Edits to a minibinder against a Coprobacillaceae transposase

The starting design was an 80-residue minibinder, mostly helical, set against a transposase family protein from Coprobacillaceae.

Target sequence: MQEFINMLSPNLEFISMYSNDDCIIFQVQSKIKDPICPYCGKPAQKCHSKYKKSFNDLPMHGKNVVIEIINRKMFCNNPNCSHKTFAETYDFIERSQKKTKRLIRHIIDTSKNMSSISAQNTLRKSGVNVGKSTICSFLKK

Starting binder: GSLEKIRRVYEELVEEFSNRGSFTMTKKEFDKYEKRFERVNSDPNSEAVRIAFLQLFLEFIGDSDFEERFEERFARALAQ

The two are predicted to dock like this:
């Protein structure tokens, strides 16, 4: 299982999975002991809080796949930093997105060679539920 | 051979979870089967073989007609 999670990111630890007829949820957390503050570049040791974040990933055998991350908000301990806290970030996710980078890439690659209606239908058959307007938005970028 | 032993470990995992409409599997529970899989595995690329085993398990969850094509599916998963 850890080997499969490592394909998404080597900095994630597998905790558990949940499965039903429609979806698979992988619960993970960061292996990073002292995350780096993005504002000052110094490592942080003290956790402020934990909360769950979920991201859609590439489907598996027609089932929707969700990555559920136990995310940390950290105190920045650097007295010279302008920020007191920061949230962990991940290389496989864009900051404002609810889909992993690899899922977004798959949507774009599928959609380039067909109409948005055909792309939506093709993606839906493989387990990717995405709106036509979202497809158009990704293609404009 | 070793494919038959791998199939048996896989079938025991499937039997444990096959009668559930939904289930949760912890890291500890899956590691039990992964260790058994490693002991019967003869392929020098043990990481690829473990990934193939996991992929077959997740395919089984999604496809109730899996058993007729186990050997074909496993060979395909190893090639990735």
């Amino acid at each position: 299982m850890q080997e499969f999670i490592n394909m998404l990111s080597p900095n994630l630890e597998f905790i558990s999975m949940y499965s039903n007829d429609d979806c698979i949820i992988f619960q993970v957390q960061s292996k990073i002991k002292d995350p780096i503050c993005p504002y000052c570049g110094k490592p942080a040791q003290k956790c402020h809080s934990k909360y769950k974040k979920s991201f859609n990933d590439l489907p598996m055998h027609g089932k929707n796949v969700v990555i559920e991350i136990i995310n940390r908000k950290m105190f920045c301990n650097n007295p010279n930093c302008s920020h007191k806290t920061f949230a962990e970030t991940y290389d496989f996710i864009e900051r404002s997105q609810k889909k992993t980078k690899r899922l977004i890439r798959h949507i774009i690659d599928t959609s380039k060679n067909m109409s948005s209606i055909s792309a939506q239908n093709t993606l839906r058959k493989s387990g990717v539920n995405v709106g036509k307007s979202t497809i158009c938005s990704f293609l404009k970028k | 051979g070793s494919l038959e032993k791998i199939r048996r470990v896989y079938e025991e995992l499937v039997e444990e979870f096959s009668n559930r409409g939904s289930f949760t599997m912890t890291k500890k529970e899956f590691d039990k089967y992964e260790k058994r899989f490693e002991r019967v595995n003869s392929d020098p690329n043990s990481e690829a073989v473990r990934i193939a085993f996991l992929q077959l398990f997740l395919e089984f969850i999604g496809d109730s007609d899996f058993e007729e094509r186990f050997e074909e599916r496993f060979a395909r998963a190893l090639a990735q």

Every structure here was computed, and every verdict on binding came from a prediction rather than a measurement.

The binder's short strand lay along a target strand, with backbone hydrogen bonds from binder Phe23, Met25 and Lys27 to target Ser19, Met17 and Ile15, respectively. Its second helix reached the target's N-terminus. Its third helix ran from target Glu3, past Met1, Phe4 and Met17, to the loop carrying Met60, His61 and Lys63. Each variant was made from the best design so far, the incumbent, and compared with it.

1. F30Y altered a phenylalanine in the binder's second helix that rested against target Met1. Predicted binding was improved, and the variant became the incumbent. Tyrosine kept the contact while adding a hydroxyl, which may suit a partly exposed site beside the end of the target chain, though no new bond was evident at this stage.

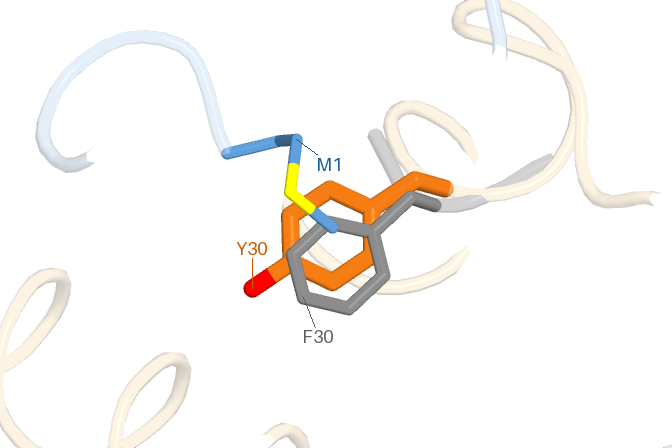
F30Y beside target Met1, with the old side chain gray, the new one orange and target residues blue. Each close-up shows one of several predicted models, with close polar atoms joined by dashes; a bond that most other predictions lack is treated as absent in the text.

2. G62A added a methyl at the end of the third helix, where glycine only grazed target His61 and Lys63. This was predicted to strengthen binding and was carried forward. Alanine settled against target Met60 and His61, probably filling a small gap, and its greater helix propensity may also have steadied the last turn.

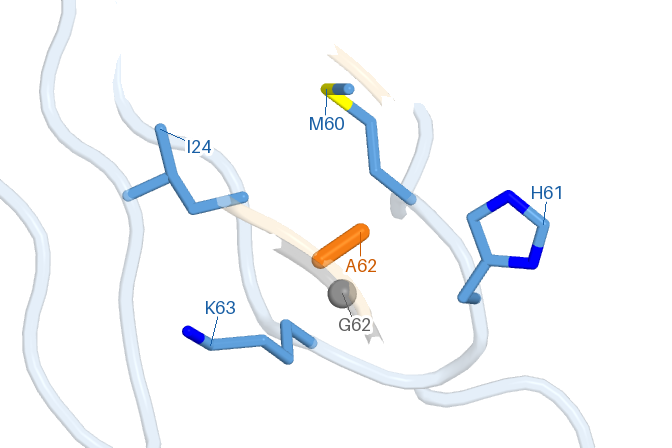
G62A with target Ile24, Met60, His61 and Lys63.

3. K5R/I51H changed a first-helix lysine with no lasting target contact and a third-helix isoleucine that lay against target Glu3. The pair was predicted to be advantageous and joined the incumbent. Arg5 stayed clear of the target, and His51 only brushed Glu3. Binder Arg50 lost its salt bridge to Glu3, and binder Glu47 replaced Glu34 as the like charge nearby. A polar histidine may be the better neighbor for a carboxylate, but the contacts did not explain the gain, and neither edit was tested alone.

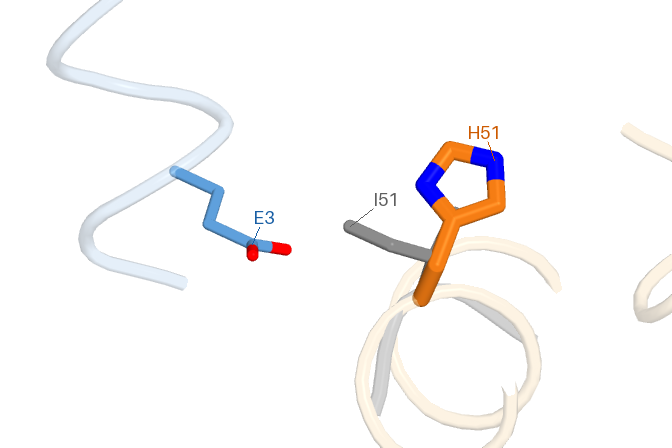
I51H beside target Glu3.

4. D63N neutralized a binder loop aspartate that formed a salt bridge with target Lys63 but also sat near target Asp21. Predicted binding was unchanged, so the incumbent stayed. Asparagine hardly engaged either residue; elsewhere, binder His51 hydrogen-bonded to target Glu3 and binder Glu47 no longer lay close to it. Losing an attraction and a repulsion together may have balanced out.

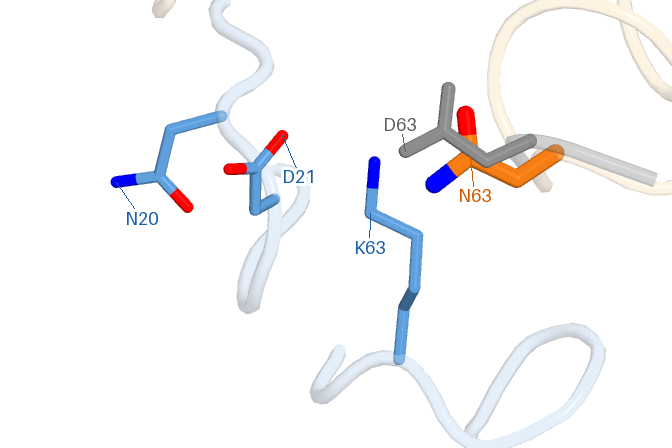
D63N with target Asn20, Asp21 and Lys63.

5. S22E replaced the loop serine just before the binder's strand, which nestled against target Tyr18 and Asn20. Predicted binding was sharply reduced, and the binder could not be placed reliably. Glutamate may have been too long for this spot, and it would have brought negative charge toward target Asp21.

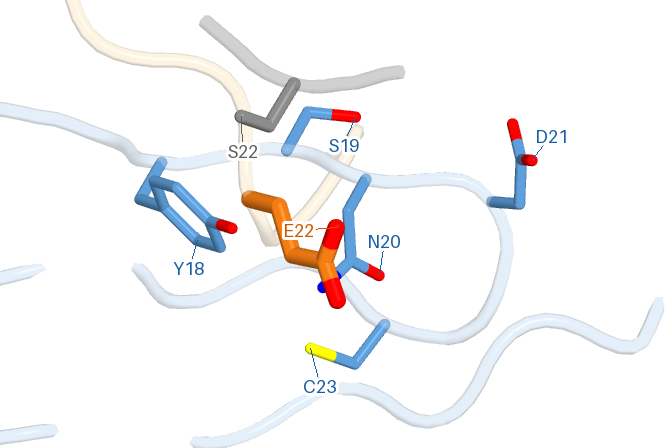
S22E laid onto the earlier design's pose, with target Tyr18, Ser19, Asn20, Asp21 and Cys23.

6. S46L put leucine in place of a third-helix serine that had no consistent contact with the target. The edit was predicted to be severely damaging, leaving no trustworthy complex. The contacts offered no explanation. Serine near the start of a helix often caps it, so an effect on the binder's own fold was one possibility.

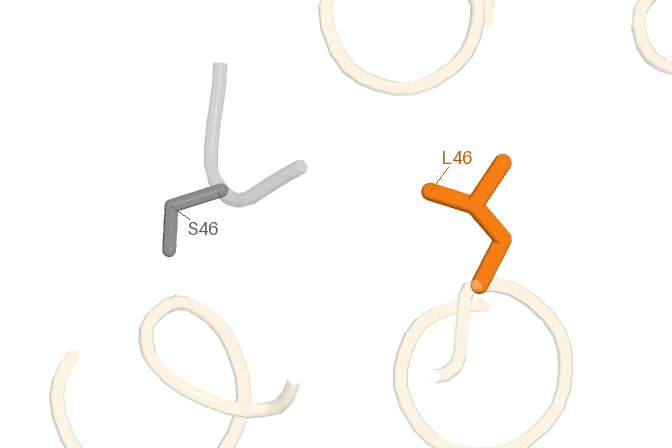
S46L laid onto the earlier design's pose, with no target residue close enough to draw.

7. K27Y changed the second-helix lysine that leaned on target Phe14 and bonded through its backbone to target Ile15. It was predicted to weaken binding greatly, and no dependable pose emerged. A rigid ring perhaps could not lie along Phe14 as the flexible lysine chain did without disturbing the strand pairing.

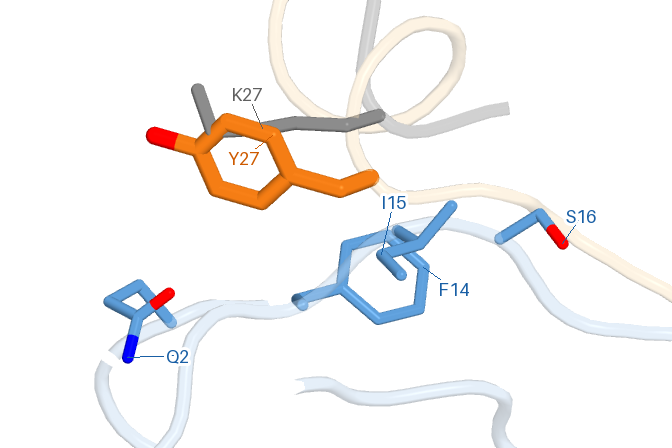
K27Y laid onto the earlier design's pose, with target Gln2, Phe14, Ile15 and Ser16.

8. T24S removed a methyl from a binder strand residue that made only glancing contact with target Met17 and Tyr18. The change was predicted to be tolerated, but it did not displace the incumbent. Serine rested on Tyr18, while binder Ser22 and Phe23 lost their packing against target Asn20 and Ser19, respectively. The methyl apparently contributed little overall.

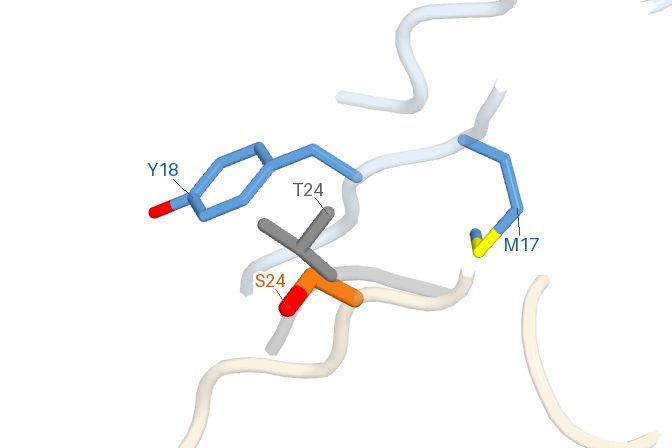
T24S with target Met17 and Tyr18.

9. L58K exchanged the third-helix leucine that sat against target Phe4 and Met60 for lysine. Predicted binding fell steeply, with no credible placement of the binder. Burying a charge against these nonpolar side chains would probably be costly, and lysine also lacks leucine's compact, branched shape.

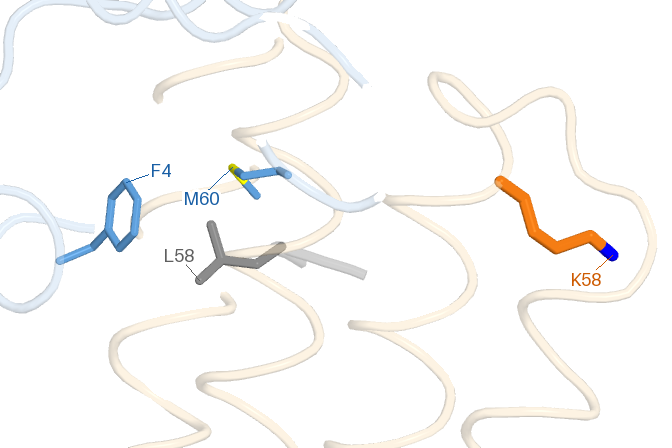
L58K laid onto the earlier design's pose, with target Phe4 and Met60.

10. S22E/E59N combined an edit at the serine beside target Tyr18 and Asn20 with one at a third-helix glutamate that had no stable target contact in the incumbent. Together they were predicted to be very damaging, and the pose was uncertain. S22E had done as much alone, so E59N provided no rescue and its own effect remained unknown.

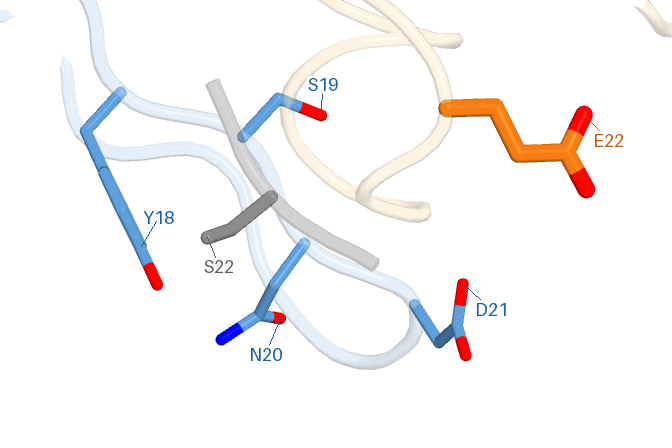
S22E laid onto the earlier design's pose, with target Tyr18, Ser19, Asn20 and Asp21.

11. F23E substituted the strand phenylalanine that covered target Met17 and Ser19 and made a backbone hydrogen bond with the latter. Predicted binding was greatly reduced, and the model gave no reliable arrangement. Glutamate presumably could not replace the broad nonpolar surface that the ring presented to Met17.

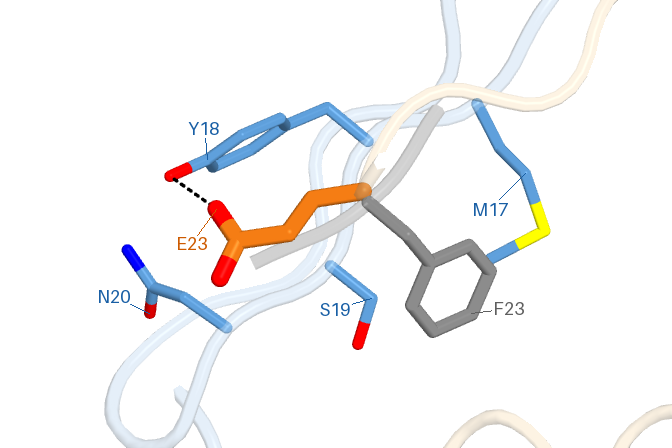
F23E with target Met17, Tyr18, Ser19 and Asn20.

12. S22E/T24S changed both the serine against target Tyr18 and Asn20 and the threonine that skimmed target Met17 and Tyr18. This variant was predicted to bind far more weakly and had no convincing pose. Since T24S alone had been tolerated and S22E alone had not, the glutamate was the likely cause.

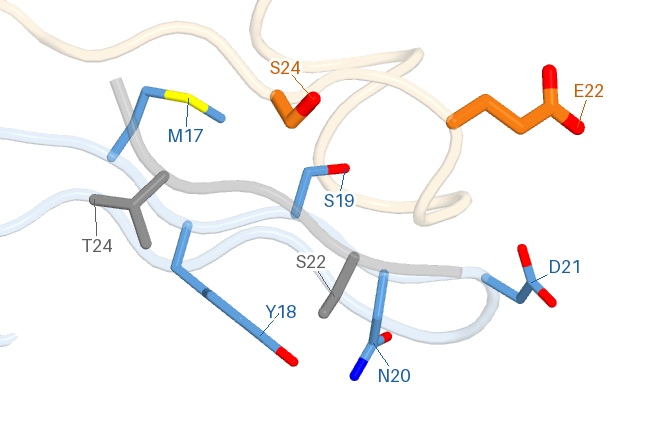
S22E/T24S laid onto the earlier design's pose, with target Met17, Tyr18, Ser19, Asn20 and Asp21.

13. Y30H revisited the second-helix tyrosine, which in the incumbent both lay against target Met1 and hydrogen-bonded to its backbone. Histidine was predicted to weaken binding drastically, and the complex could not be modelled with confidence. Phenylalanine had supported a pose without any hydroxyl, so the smaller, more polar ring probably lost more than a hydrogen bond, packing less well on the methionine.

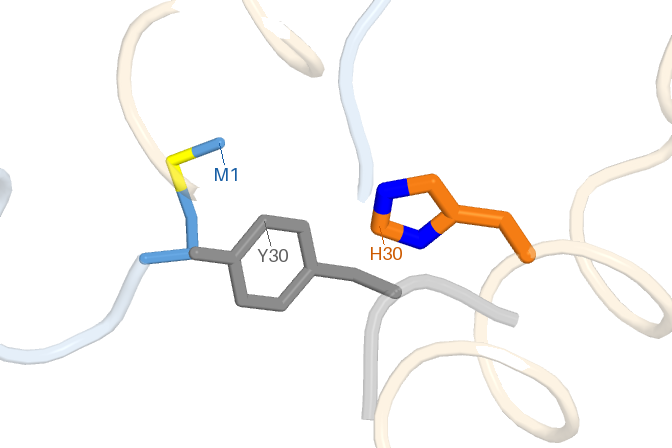
Y30H laid onto the earlier design's pose, with target Met1.

14. L58Y placed an aromatic ring where binder leucine met target Phe4 and Met60. Predicted binding was much reduced. Tyrosine still touched both, and binder Glu59 reached target His61. However, binder Tyr30 lost its hydrogen bond to target Met1, and binder Leu54 and Ile61 came off target Phe4 and Phe26, respectively. The extra bulk seemed to lever neighboring contacts apart.

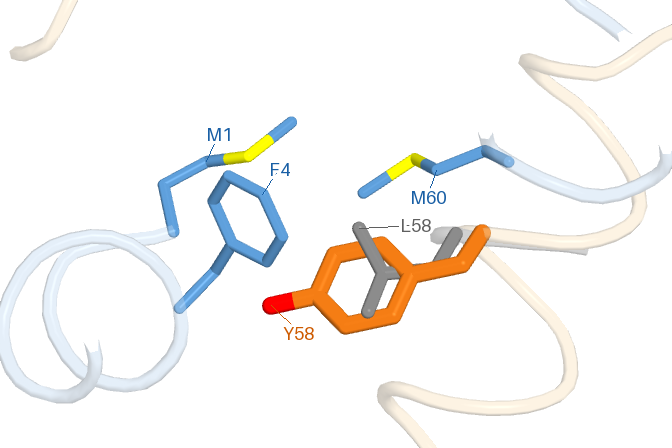
L58Y with target Met1, Phe4 and Met60.

15. K27R/I61G altered the lysine at target Phe14 and Ile15 together with a third-helix isoleucine. That isoleucine sat among target Met17, Ile24, Phe26 and Met60, with a backbone hydrogen bond to target Lys63. The combination was predicted to be highly damaging. Arginine preserved the lysine's contacts, whereas glycine merely approached target Asp21. The helix appeared to shift: binder Leu54 and Leu58 left target Phe4, and binder Ala62 left target Met60. New contacts from binder Gln55 and Glu59 to target His61, and from binder Leu58 to target Phe26, did not compensate. The emptied pocket was the likelier cause, although neither edit was isolated.

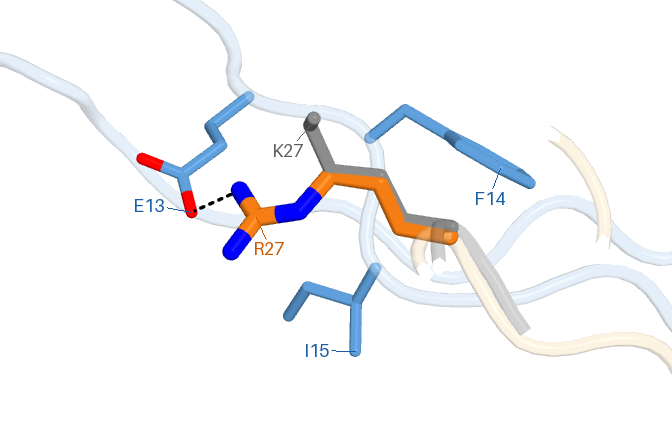
K27R with target Glu13, Phe14 and Ile15.

16. F23I swapped the strand ring lying on target Met17 and Ser19 for a branched aliphatic side chain. Predicted binding was reduced, though less severely than with glutamate. Isoleucine kept the backbone bond to Ser19 but lost the packing. Binder Leu58 picked up target Met1, while binder Tyr30 lost its bond to Met1 and binder Leu54 left target Phe4. Being hydrophobic was apparently not enough without the ring's reach.

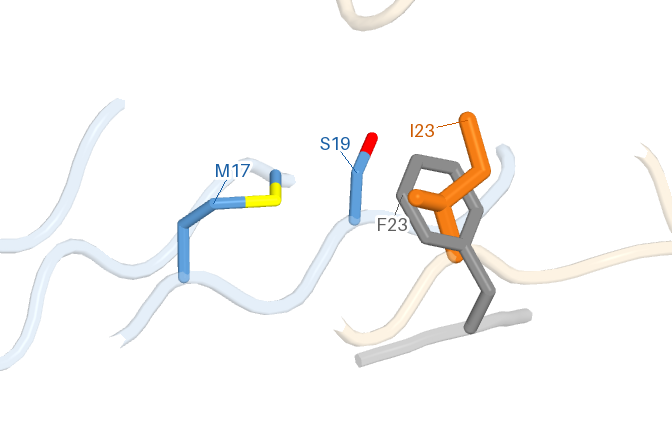
F23I with target Met17 and Ser19.

17. I61W enlarged the binder isoleucine held among target Met17, Ile24, Phe26 and Met60. Predicted binding dropped heavily, and no secure pose was found. The indole was probably too large for a pocket that isoleucine already filled.

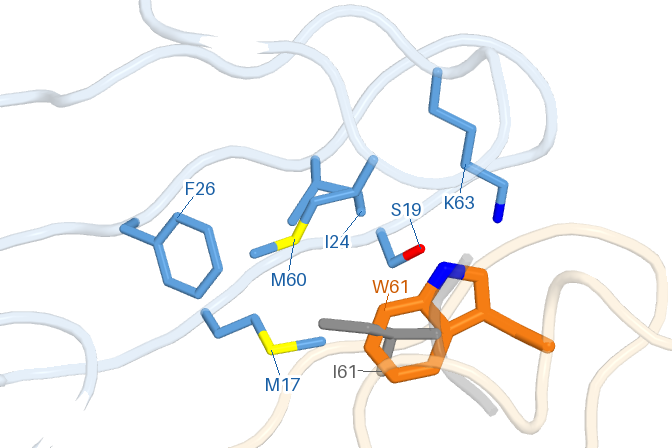
I61W with target Met17, Ser19, Ile24, Phe26, Met60 and Lys63.

18. L58G removed the binder side chain that bridged target Phe4 and Met60. This was predicted to weaken binding greatly, with the binder's position left in doubt. Glycine would leave a cavity and could loosen the helix. Taken with lysine and tyrosine, it suggested a site selective for both size and nonpolar character.

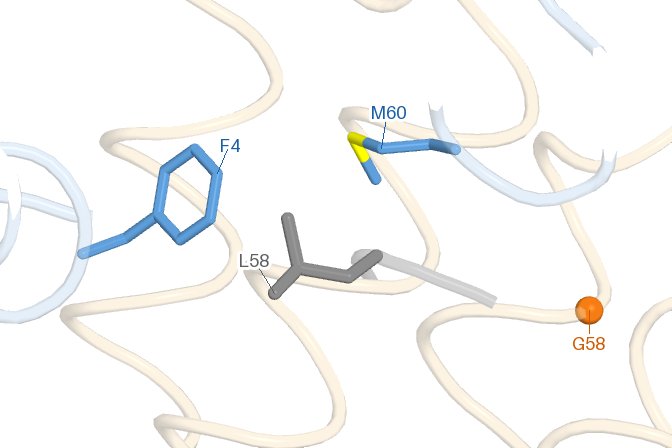
L58G laid onto the earlier design's pose, with target Phe4 and Met60.

The best design was the third variant, carrying K5R/F30Y/I51H/G62A. Its predicted binding was much improved over the start, and its interface was modelled with confidence.

Final binder: GSLERIRRVYEELVEEFSNRGSFTMTKKEYDKYEKRFERVNSDPNSEAVRHAFLQLFLEFIADSDFEERFEERFARALAQ

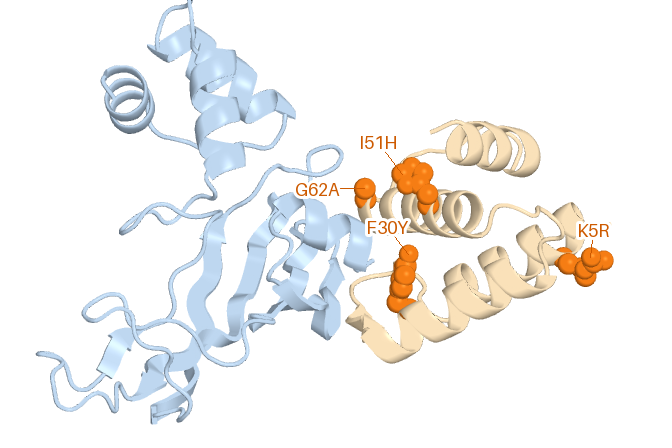
The whole final complex, with the target pale blue, the binder pale orange and side chains that differ from the start as orange spheres.

For this target, the predictions favor a binder that pairs its backbone with target Ile15, Met17 and Ser19 and fits a helix closely into the neighboring hydrophobic surface. Along the binder's strand and its flanks, they favor a small serine at 22, phenylalanine at 23 over target Met17, and a long, flexible side chain such as lysine at 27 against target Phe14. Tyrosine is preferred at binder position 30, beside target Met1.

On the third helix, they favor medium-sized aliphatic residues: Leu58 against target Phe4 and Met60, and Ile61 in the pocket of target Met17, Ile24, Phe26 and Met60. Binder Ala62 adds a small, useful contact, while Leu54 and Phe57 complete the surface but were not varied. Arg5 and His51 have support only as a pair, and binder positions 24 and 63 accept conservative changes. The predictions argue against glutamate at binder 22 or 23, isoleucine at 23, tyrosine at 27, histidine at 30, charge at 58, and overfilling or probably emptying the sites at 58 and 61. They also favor leaving binder Ser46 in place, even though it lies away from the target.